A tyrosine on a strand near the start of the chain, flanked by the side chains of two helices, marks the binding site on our target, a RelE/ParE family toxin from a type II toxin-antitoxin system of Methylobacterium. Its designed partner is a 69-residue minibinder. All structures here are modelled, and the effects on binding are estimates that no experiment has tested.

Target sequence: MRLRYTPEAADELERILNGISETSPSGGRRVLARIQAATDRLLDQPRSGPPTDLRPMRRTLARPYLIFYTLTEDEVVVVGIRHGARDPATMPDAPSDAP

Starting binder: MKKVNLEVNLAILQLLFYYGGKENEGFEYMIKKLKSAYEEVKKNGTEEQIKEFQAFFDYVESEFGIKLQ

This is the structural model for those sequences.
Amino acid sequence: MRLRYTPEAADELERILNGISETSPSGGRRVLARIQAATDRLLDQPRSGPPTDLRPMRRTLARPYLIFYTLTEDEVVVVGIRHGARDPATMPDAPSDAP
Amino acid sequence: MKKVNLEVNLAILQLLFYYGGKENEGFEYMIKKLKSAYEEVKKNGTEEQIKEFQAFFDYVESEFGIKLQ
Repeated sequence: MRLRYTPEAADELERILNGISETSPSGGRRVLARIQAATDRLLDQPRSGPPTDLRPMRRTLARPYLIFYTLTEDEVVVVGIRHGARDPATMPDAPSDAP
Repeated sequence: MKKVNLEVNLAILQLLFYYGGKENEGFEYMIKKLKSAYEEVKKNGTEEQIKEFQAFFDYVESEFGIKLQ
């Protein structure tokens, strides 16, 4: 099982960490460690994150962030990262925004 | 000009490389973004910022076994 980040998810990660690290570099490092621990767990248990209303998308927690991902036969694909206290319905990489 | 946090970007590159090496789609994308940011710094940045980016790319090339220049 492999894991990858989409460009959109990598962008979101950078924005999150830049925002935290401007005022708390140790906070940024701590959040990154939590996100990595959560994605390592997904490689071990890919179906551990419950499905969302946006099928086939799943989510898992890296407090206080939600990690949104999809599964293929051989990959975990991280497609978005959002703060858990924010409205998940405003996630810009939702599958419904296809041209 | 937006300020790029190189320490944060290095940590992200390390994470992305851990999962799939230099061929990870996210890793390639972030490298492209950093190259674009470096071009902007060469155009509008200070000499100190330019030297900071050069040292960063030298480190990234060595760390990940890639060529950026």

The binder's first helix lays I12, L15, L16 and Y19 along a largely hydrophobic strip that includes that tyrosine, target Y5. Its second helix meets target P7, A10, D11 and E14. Mutations always refer to the binder, and each design is compared with the parent sequence, the best so far.

Problem: With Y19M, E25R, G26P and M30L, is predicted binding tightened or loosened?

Solution: Loosened greatly, by the look of it, and no reliable pose emerges. Methionine cannot replace binder Y19's hydroxyl bonds to target T39 and D40, arginine reverses the charge that paired with target R4, and proline may disrupt binder G26's backbone bond to target Y5. Any of these, or M30L, could be responsible.

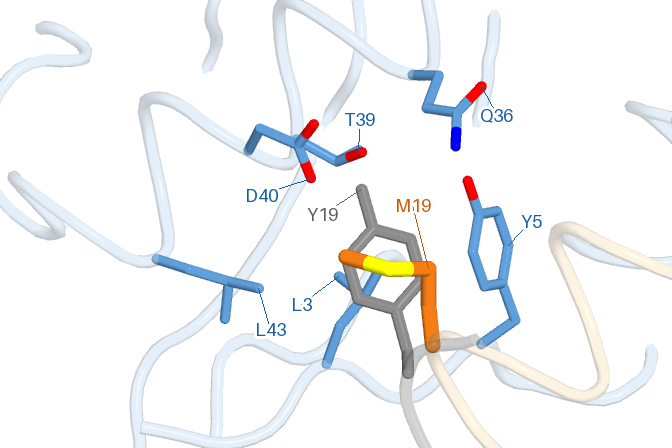
Y19M beside target L3, Y5, T39, D40 and L43, with the old side chain gray, the new one orange and target residues blue. Dashes in these pictures mark polar contacts in a single prediction; the discussion ignores those that don't recur across predictions.

Problem: Rate G20S: helps, hurts, or neutral?

Solution: It helps, the prediction says, and this becomes the parent sequence. The first-helix glycine has no lasting contact, while serine brushes target L3 and R4. Binder N9 loses its hydrogen bond to target E14, so the contacts hardly explain the gain. Perhaps replacing a flexible glycine steadies the helix.

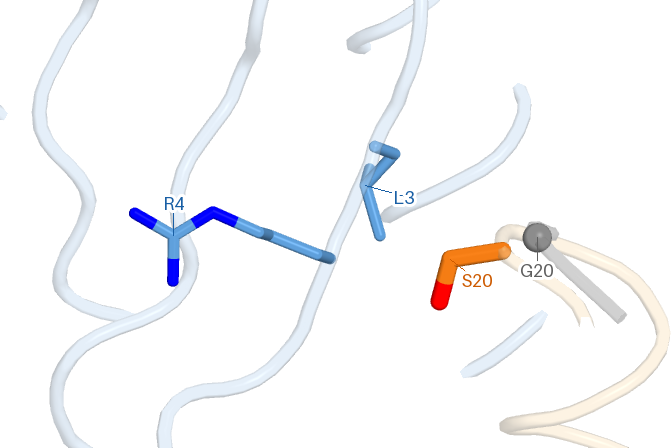
G20S beside target L3 and R4.

Problem: Real talk, are K2E, L15R, Y19F and N24A bad news for binding?

Solution: Yes, predicted binding suffers badly, and the binder's placement becomes uncertain. Phenylalanine keeps binder Y19's ring but drops its hydroxyl, while arginine puts a charge where L15 rested against target Y5. Both are plausible causes, though neither is tested alone.

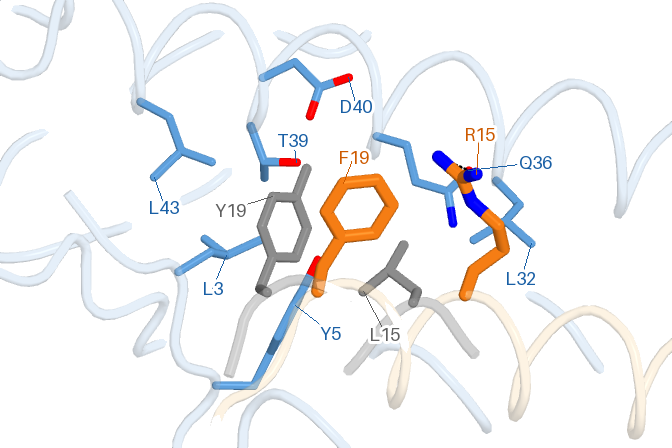
Y19F and L15R with target Y5, Q36, T39 and D40.

Problem: Does A11E tighten or loosen the modelled binding?

Solution: Seemingly neither, so alanine stays. This first-helix residue only grazes target L32. The longer glutamate lies against it, but the extra contact brings no evident benefit.

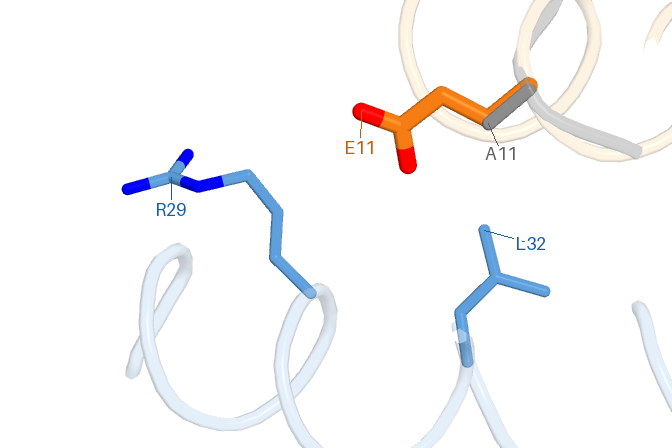
A11E near target R29 and L32.

Problem: How does N5L rate: helpful, harmful, or neutral?

Solution: Neutral in the model, and it is not kept. In the loop before the first helix, asparagine skims target N18 and S21. Leucine settles against target N18 and E22, and binder V4 reaches target P25, yet this edge of the site seems to offer little.

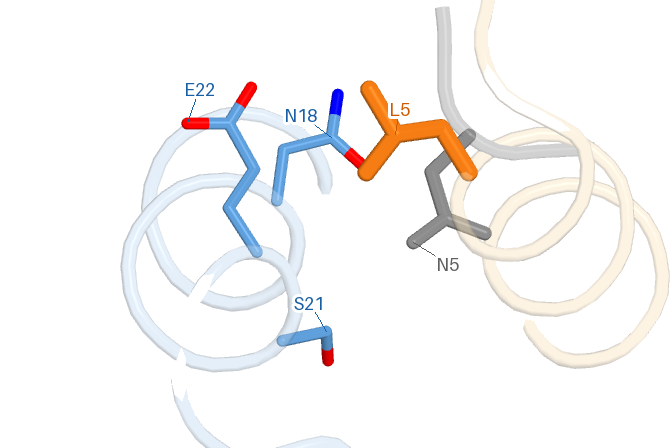
N5L with target N18, S21 and E22.

Problem: Are L15A, E25D and G26Q bad news for binding?

Solution: Yes, computed binding falls sharply, with no dependable pose. Shorter side chains may weaken binder L15's hold on target Y5 and Q36, and binder E25's on target P7. Glutamine may also crowd the space where glycine approaches the target.

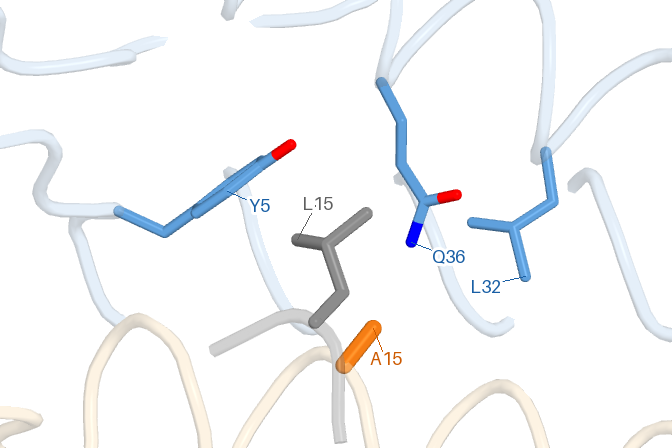
L15A with target Y5, L32 and Q36.

Problem: With E7P, A11G, I12M and L16F, is binding tighter or looser?

Solution: Much looser, the model suggests. The binder shifts, and none of these first-helix positions holds a stable contact, whereas I12 had rested on target L13, E14 and L17, and binder L16 on target Y5. Proline and glycine both tend to destabilize helices, which may add to the damage.

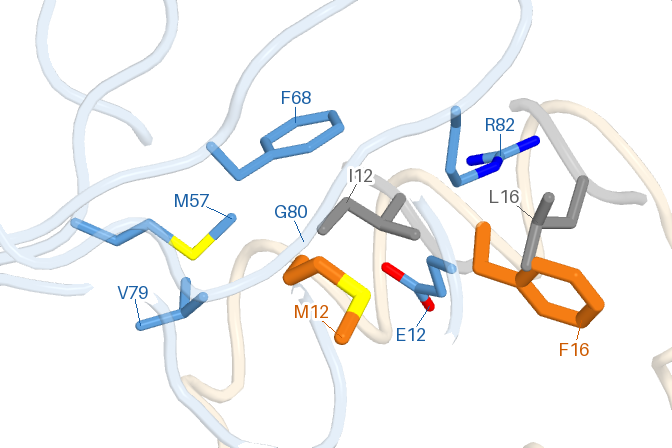
I12M and L16F, with the old binder laid onto the new pose, near target M57, F68 and V79.

Problem: Rate V8F, L15Q, Y18R and Y29L together: do they help, hurt, or change nothing?

Solution: They hurt predicted binding, despite attractive new contacts. Binder F8 reaches beyond target L17, binder Q15 hydrogen-bonds to target Y5, Q36 and T39, and binder R18 forms a salt bridge with target D40. The losses may outweigh these: position 29 gives up its hydrogen bond to target D11, and binder Y19 and M30 come off target Y5 and A10, respectively.

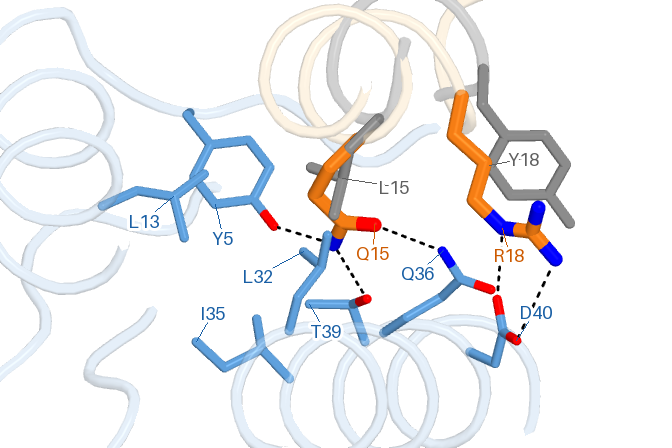
L15Q and Y18R with target Y5, Q36, T39 and D40.

Problem: Honestly, is I12Q bad news for binding?

Solution: Yes, predicted binding suffers severely, and the model cannot place the binder with confidence. Isoleucine nestles against target L13, E14 and L17. A polar amide probably suits that leucine-lined patch poorly, and here a single mutation carries the blame.

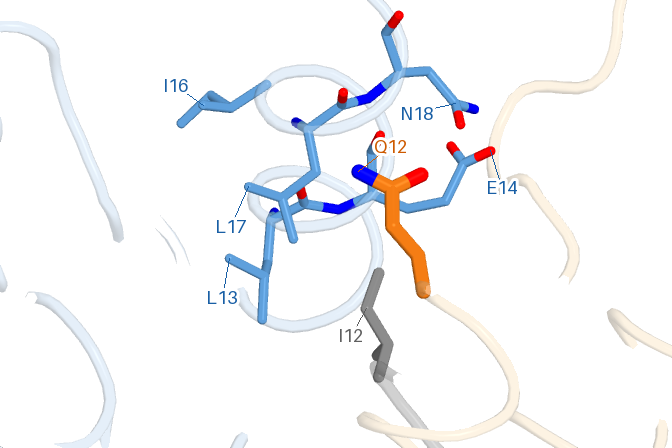
I12Q, laid onto the earlier design's pose, with target L13, E14 and L17.

Problem: Do L15Y, Y19M, S20N and K33L tighten or loosen binding?

Solution: They loosen it greatly in the prediction, leaving no convincing pose. The design removes binder Y19's hydroxyl and the K33 charge that pairs with target D11 and E14, while adding bulk beside target Y5. Their shares of the loss cannot be separated.

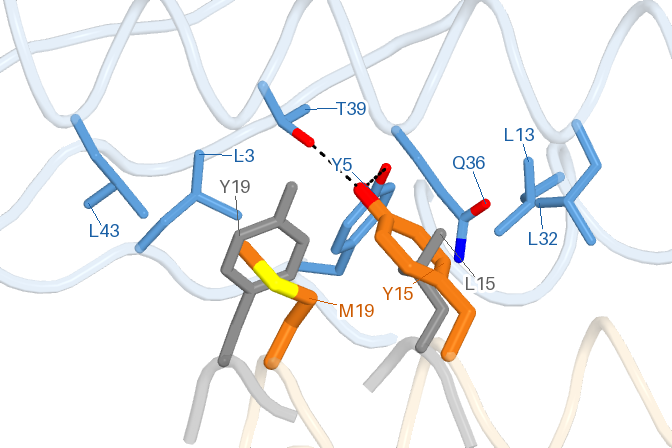
Y19M and L15Y with target Y5, Q36, T39 and L43.

Problem: Rate the combination N5V, L16W and S20E: helps, hurts, or neutral?

Solution: It hurts modelled binding a great deal, and the pose is unresolved. Tryptophan may be too large for binder L16's seat on target Y5, although the mutations at the lightly engaged positions 5 and 20 could contribute.

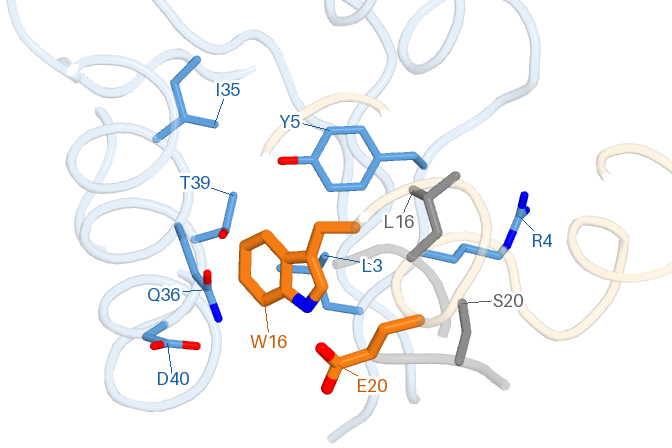
L16W and S20E, laid onto the earlier design's pose, with target L3, R4 and Y5.

Problem: Do N24Q, M30Y and K33A spell bad news for binding?

Solution: Yes, binding is expected to suffer. The pose moves, with binder Q24 reaching from its loop to target R2 and E75, and binder Y30 bonding to the backbone of target Y5. That apparently fails to repay the loss of binder K33's salt bridges and of the packing of binder L15 and Y19 against target Y5.

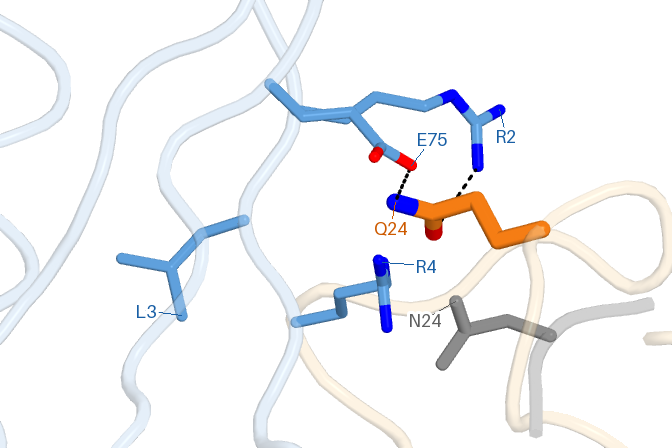
N24Q, with the old binder laid onto the new pose, near target R2 and E75.

Problem: With E25S, is binding tightened or loosened?

Solution: Loosened a lot, going by the model. Early in the second helix, glutamate leans on target P7, whereas serine hydrogen-bonds to target R4 instead. Side-chain length may matter here, though that exchange scarcely explains so large a drop.

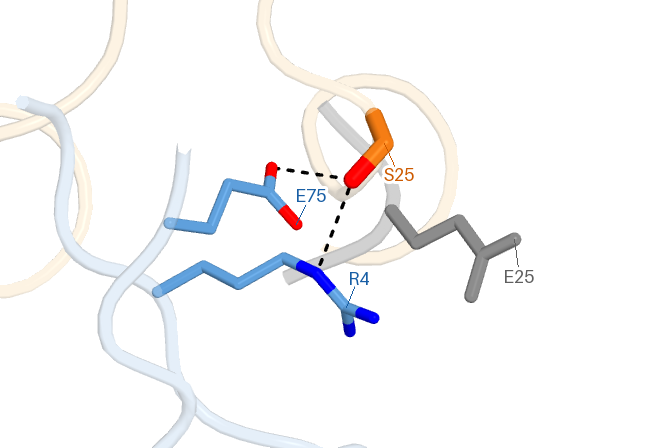
E25S, with the old binder laid onto the new pose, near target R4 and E75.

Problem: How do V8L, N9Q, Y18N and S20H rate: helpful, harmful, or neutral?

Solution: Harmful, as computed. Binder Q9 gains a hydrogen bond to target E14, and binder H20 to target E75. However, binder I12 loses target L13, and binder Y19 loses its bond to the backbone of target D40. Gains at the rim may be costing fit at the centre.

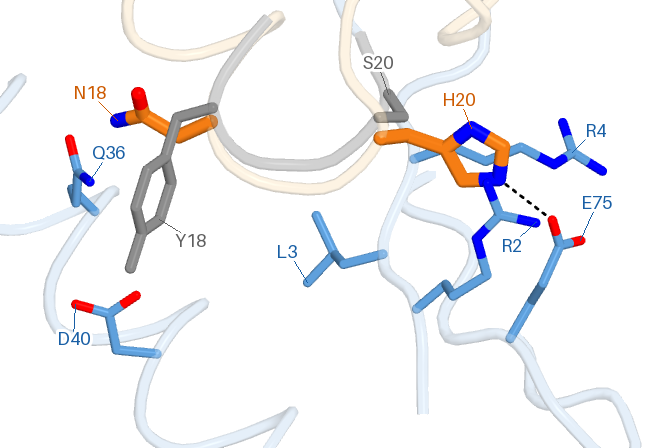
S20H and Y18N with target R2, R4, Q36 and E75.

Problem: Real talk, are Y18N, S20W and E25L bad news?

Solution: Yes, predicted binding drops steeply, and no trustworthy pose remains. Tryptophan may not fit where serine skims target L3 and R4. The design also replaces binder E25, which has already proved sensitive on its own.

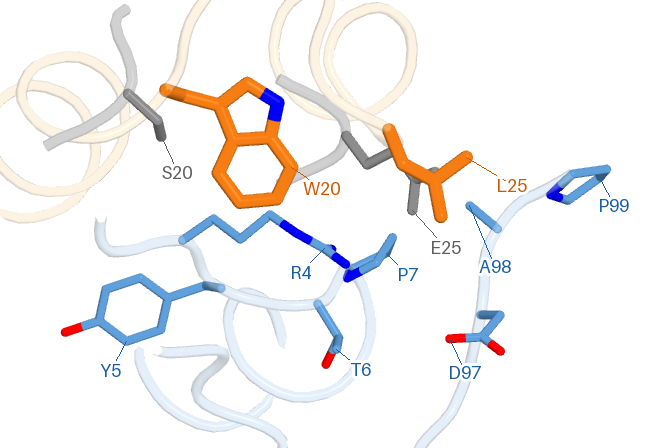
S20W and E25L with target R4, Y5 and P7.

Problem: With K2R, N9Y, I12L and K33E, does binding tighten or loosen?

Solution: It loosens, judging by the prediction. Binder Y9 rests on target E14, but binder L12 misses target L17, and binder Y29 loses its hydrogen bond to target D11. K33E also trades salt bridges to target D11 and E14 for a charge they would probably repel.

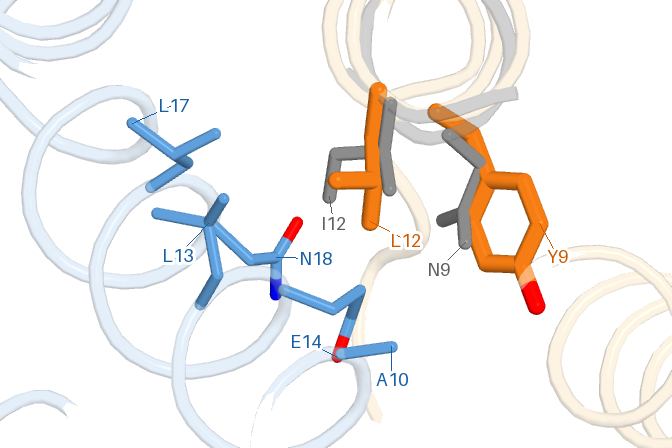
I12L and N9Y with target L13, E14 and L17.

Problem: Rate the set Y18K, G26A and Y29H: helps, hurts, or neutral?

Solution: It helps predicted binding, and all three join the parent sequence. Binder K18 forms a salt bridge with target D40, which tyrosine only grazed. Alanine's methyl group fits against target Y5, and histidine preserves position 29's packing on target P7 and hydrogen bond to target D11. Binder N9 also regains its bond to target E14. Adding contacts while keeping old ones may explain the gain, but no single mutation can claim it.

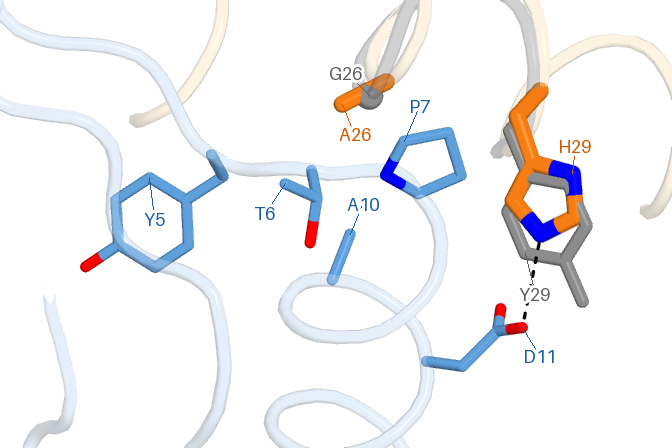
Y29H and G26A with target Y5, P7 and D11.

Problem: Are E7I, L15N, E48K and V60A bad news for binding?

Solution: No, good news: predicted binding rises, and all four enter the parent sequence. Where leucine simply rested on target Y5 and Q36, binder N15 hydrogen-bonds to both and touches target L32. This may outweigh losing binder E7's salt bridge to target R29, along with binder Y19's contacts to target Y5 and the D40 backbone. Positions 48 and 60, in the third helix, stay off the target but could act indirectly.

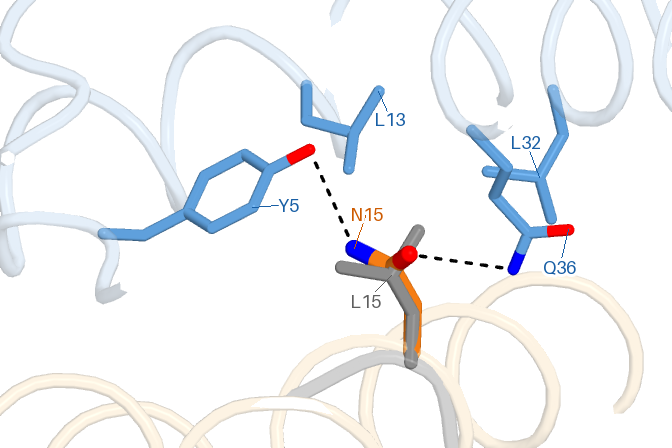
L15N with target Y5, L32 and Q36.

Problem: With V4M, K51Q and L68I, is modelled binding tightened or loosened?

Solution: Seemingly neither, and the parent sequence stands. Positions 4 and 68 lie in loops and 51 in the third helix, and none engages the target consistently before or after.

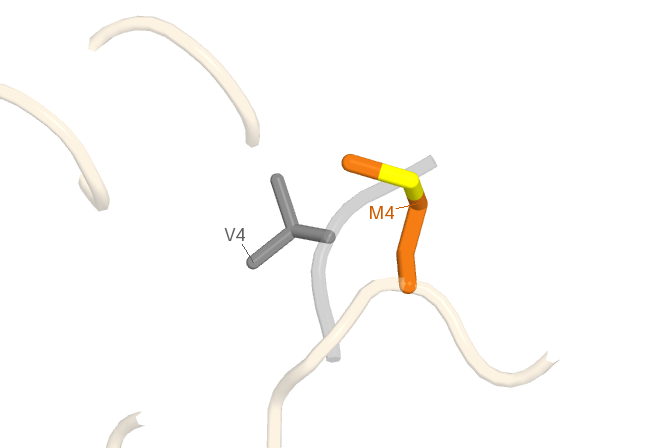
V4M, with no target residue close enough to draw.

The best design carries E7I, L15N, Y18K, G20S, G26A, Y29H, E48K and V60A. It is predicted to bind far better than the start, with a confidently modelled interface.

Final binder: MKKVNLIVNLAILQNLFKYSGKENEAFEHMIKKLKSAYEEVKKNGTEKQIKEFQAFFDYAESEFGIKLQ

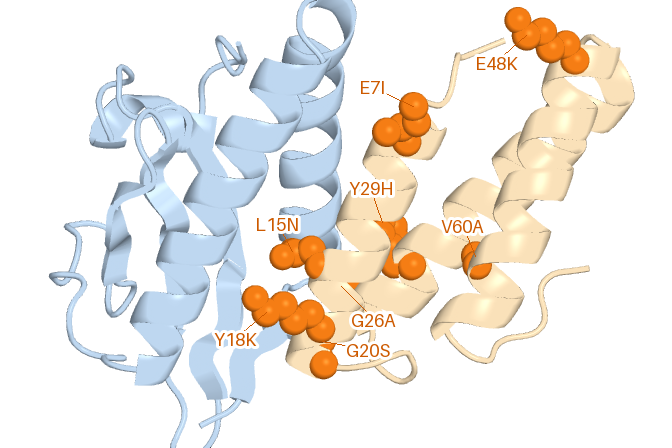
The final complex, with the target pale blue, the binder pale orange and side chains that differ from the start as orange spheres.

So what does this target want? On the binder's first helix, the predictions favor a hydrophobic row: V8 against target L17, isoleucine at 12 against target L13 and L17, and leucine at 16 against target Y5. They also favor tyrosine at 19, its ring on target L3 and L43 and its hydroxyl at target T39 and D40. Every design replacing it fares far worse, though always with other mutations present. Around this core, serine at 20 helps on its own, while a hydrogen-bonding asparagine at 15 and a lysine at 18, facing target D40, belong to successful combinations.

On the second helix, the predictions favor glutamate at 25 against target P7, a small residue at 26, a hydrogen-bonding ring at 29 for target D11, methionine at 30 over target A10, and a positive charge at 33 for target D11 and E14. The clearest things to avoid are a polar residue like glutamine at 12 and shortening E25 to serine. Bulky residues at 16, 20 or 26 and prolines in the helices also look risky, though that evidence comes from combined mutations. Extra contacts at the rim do little for predicted binding, especially when central contacts are given up in exchange.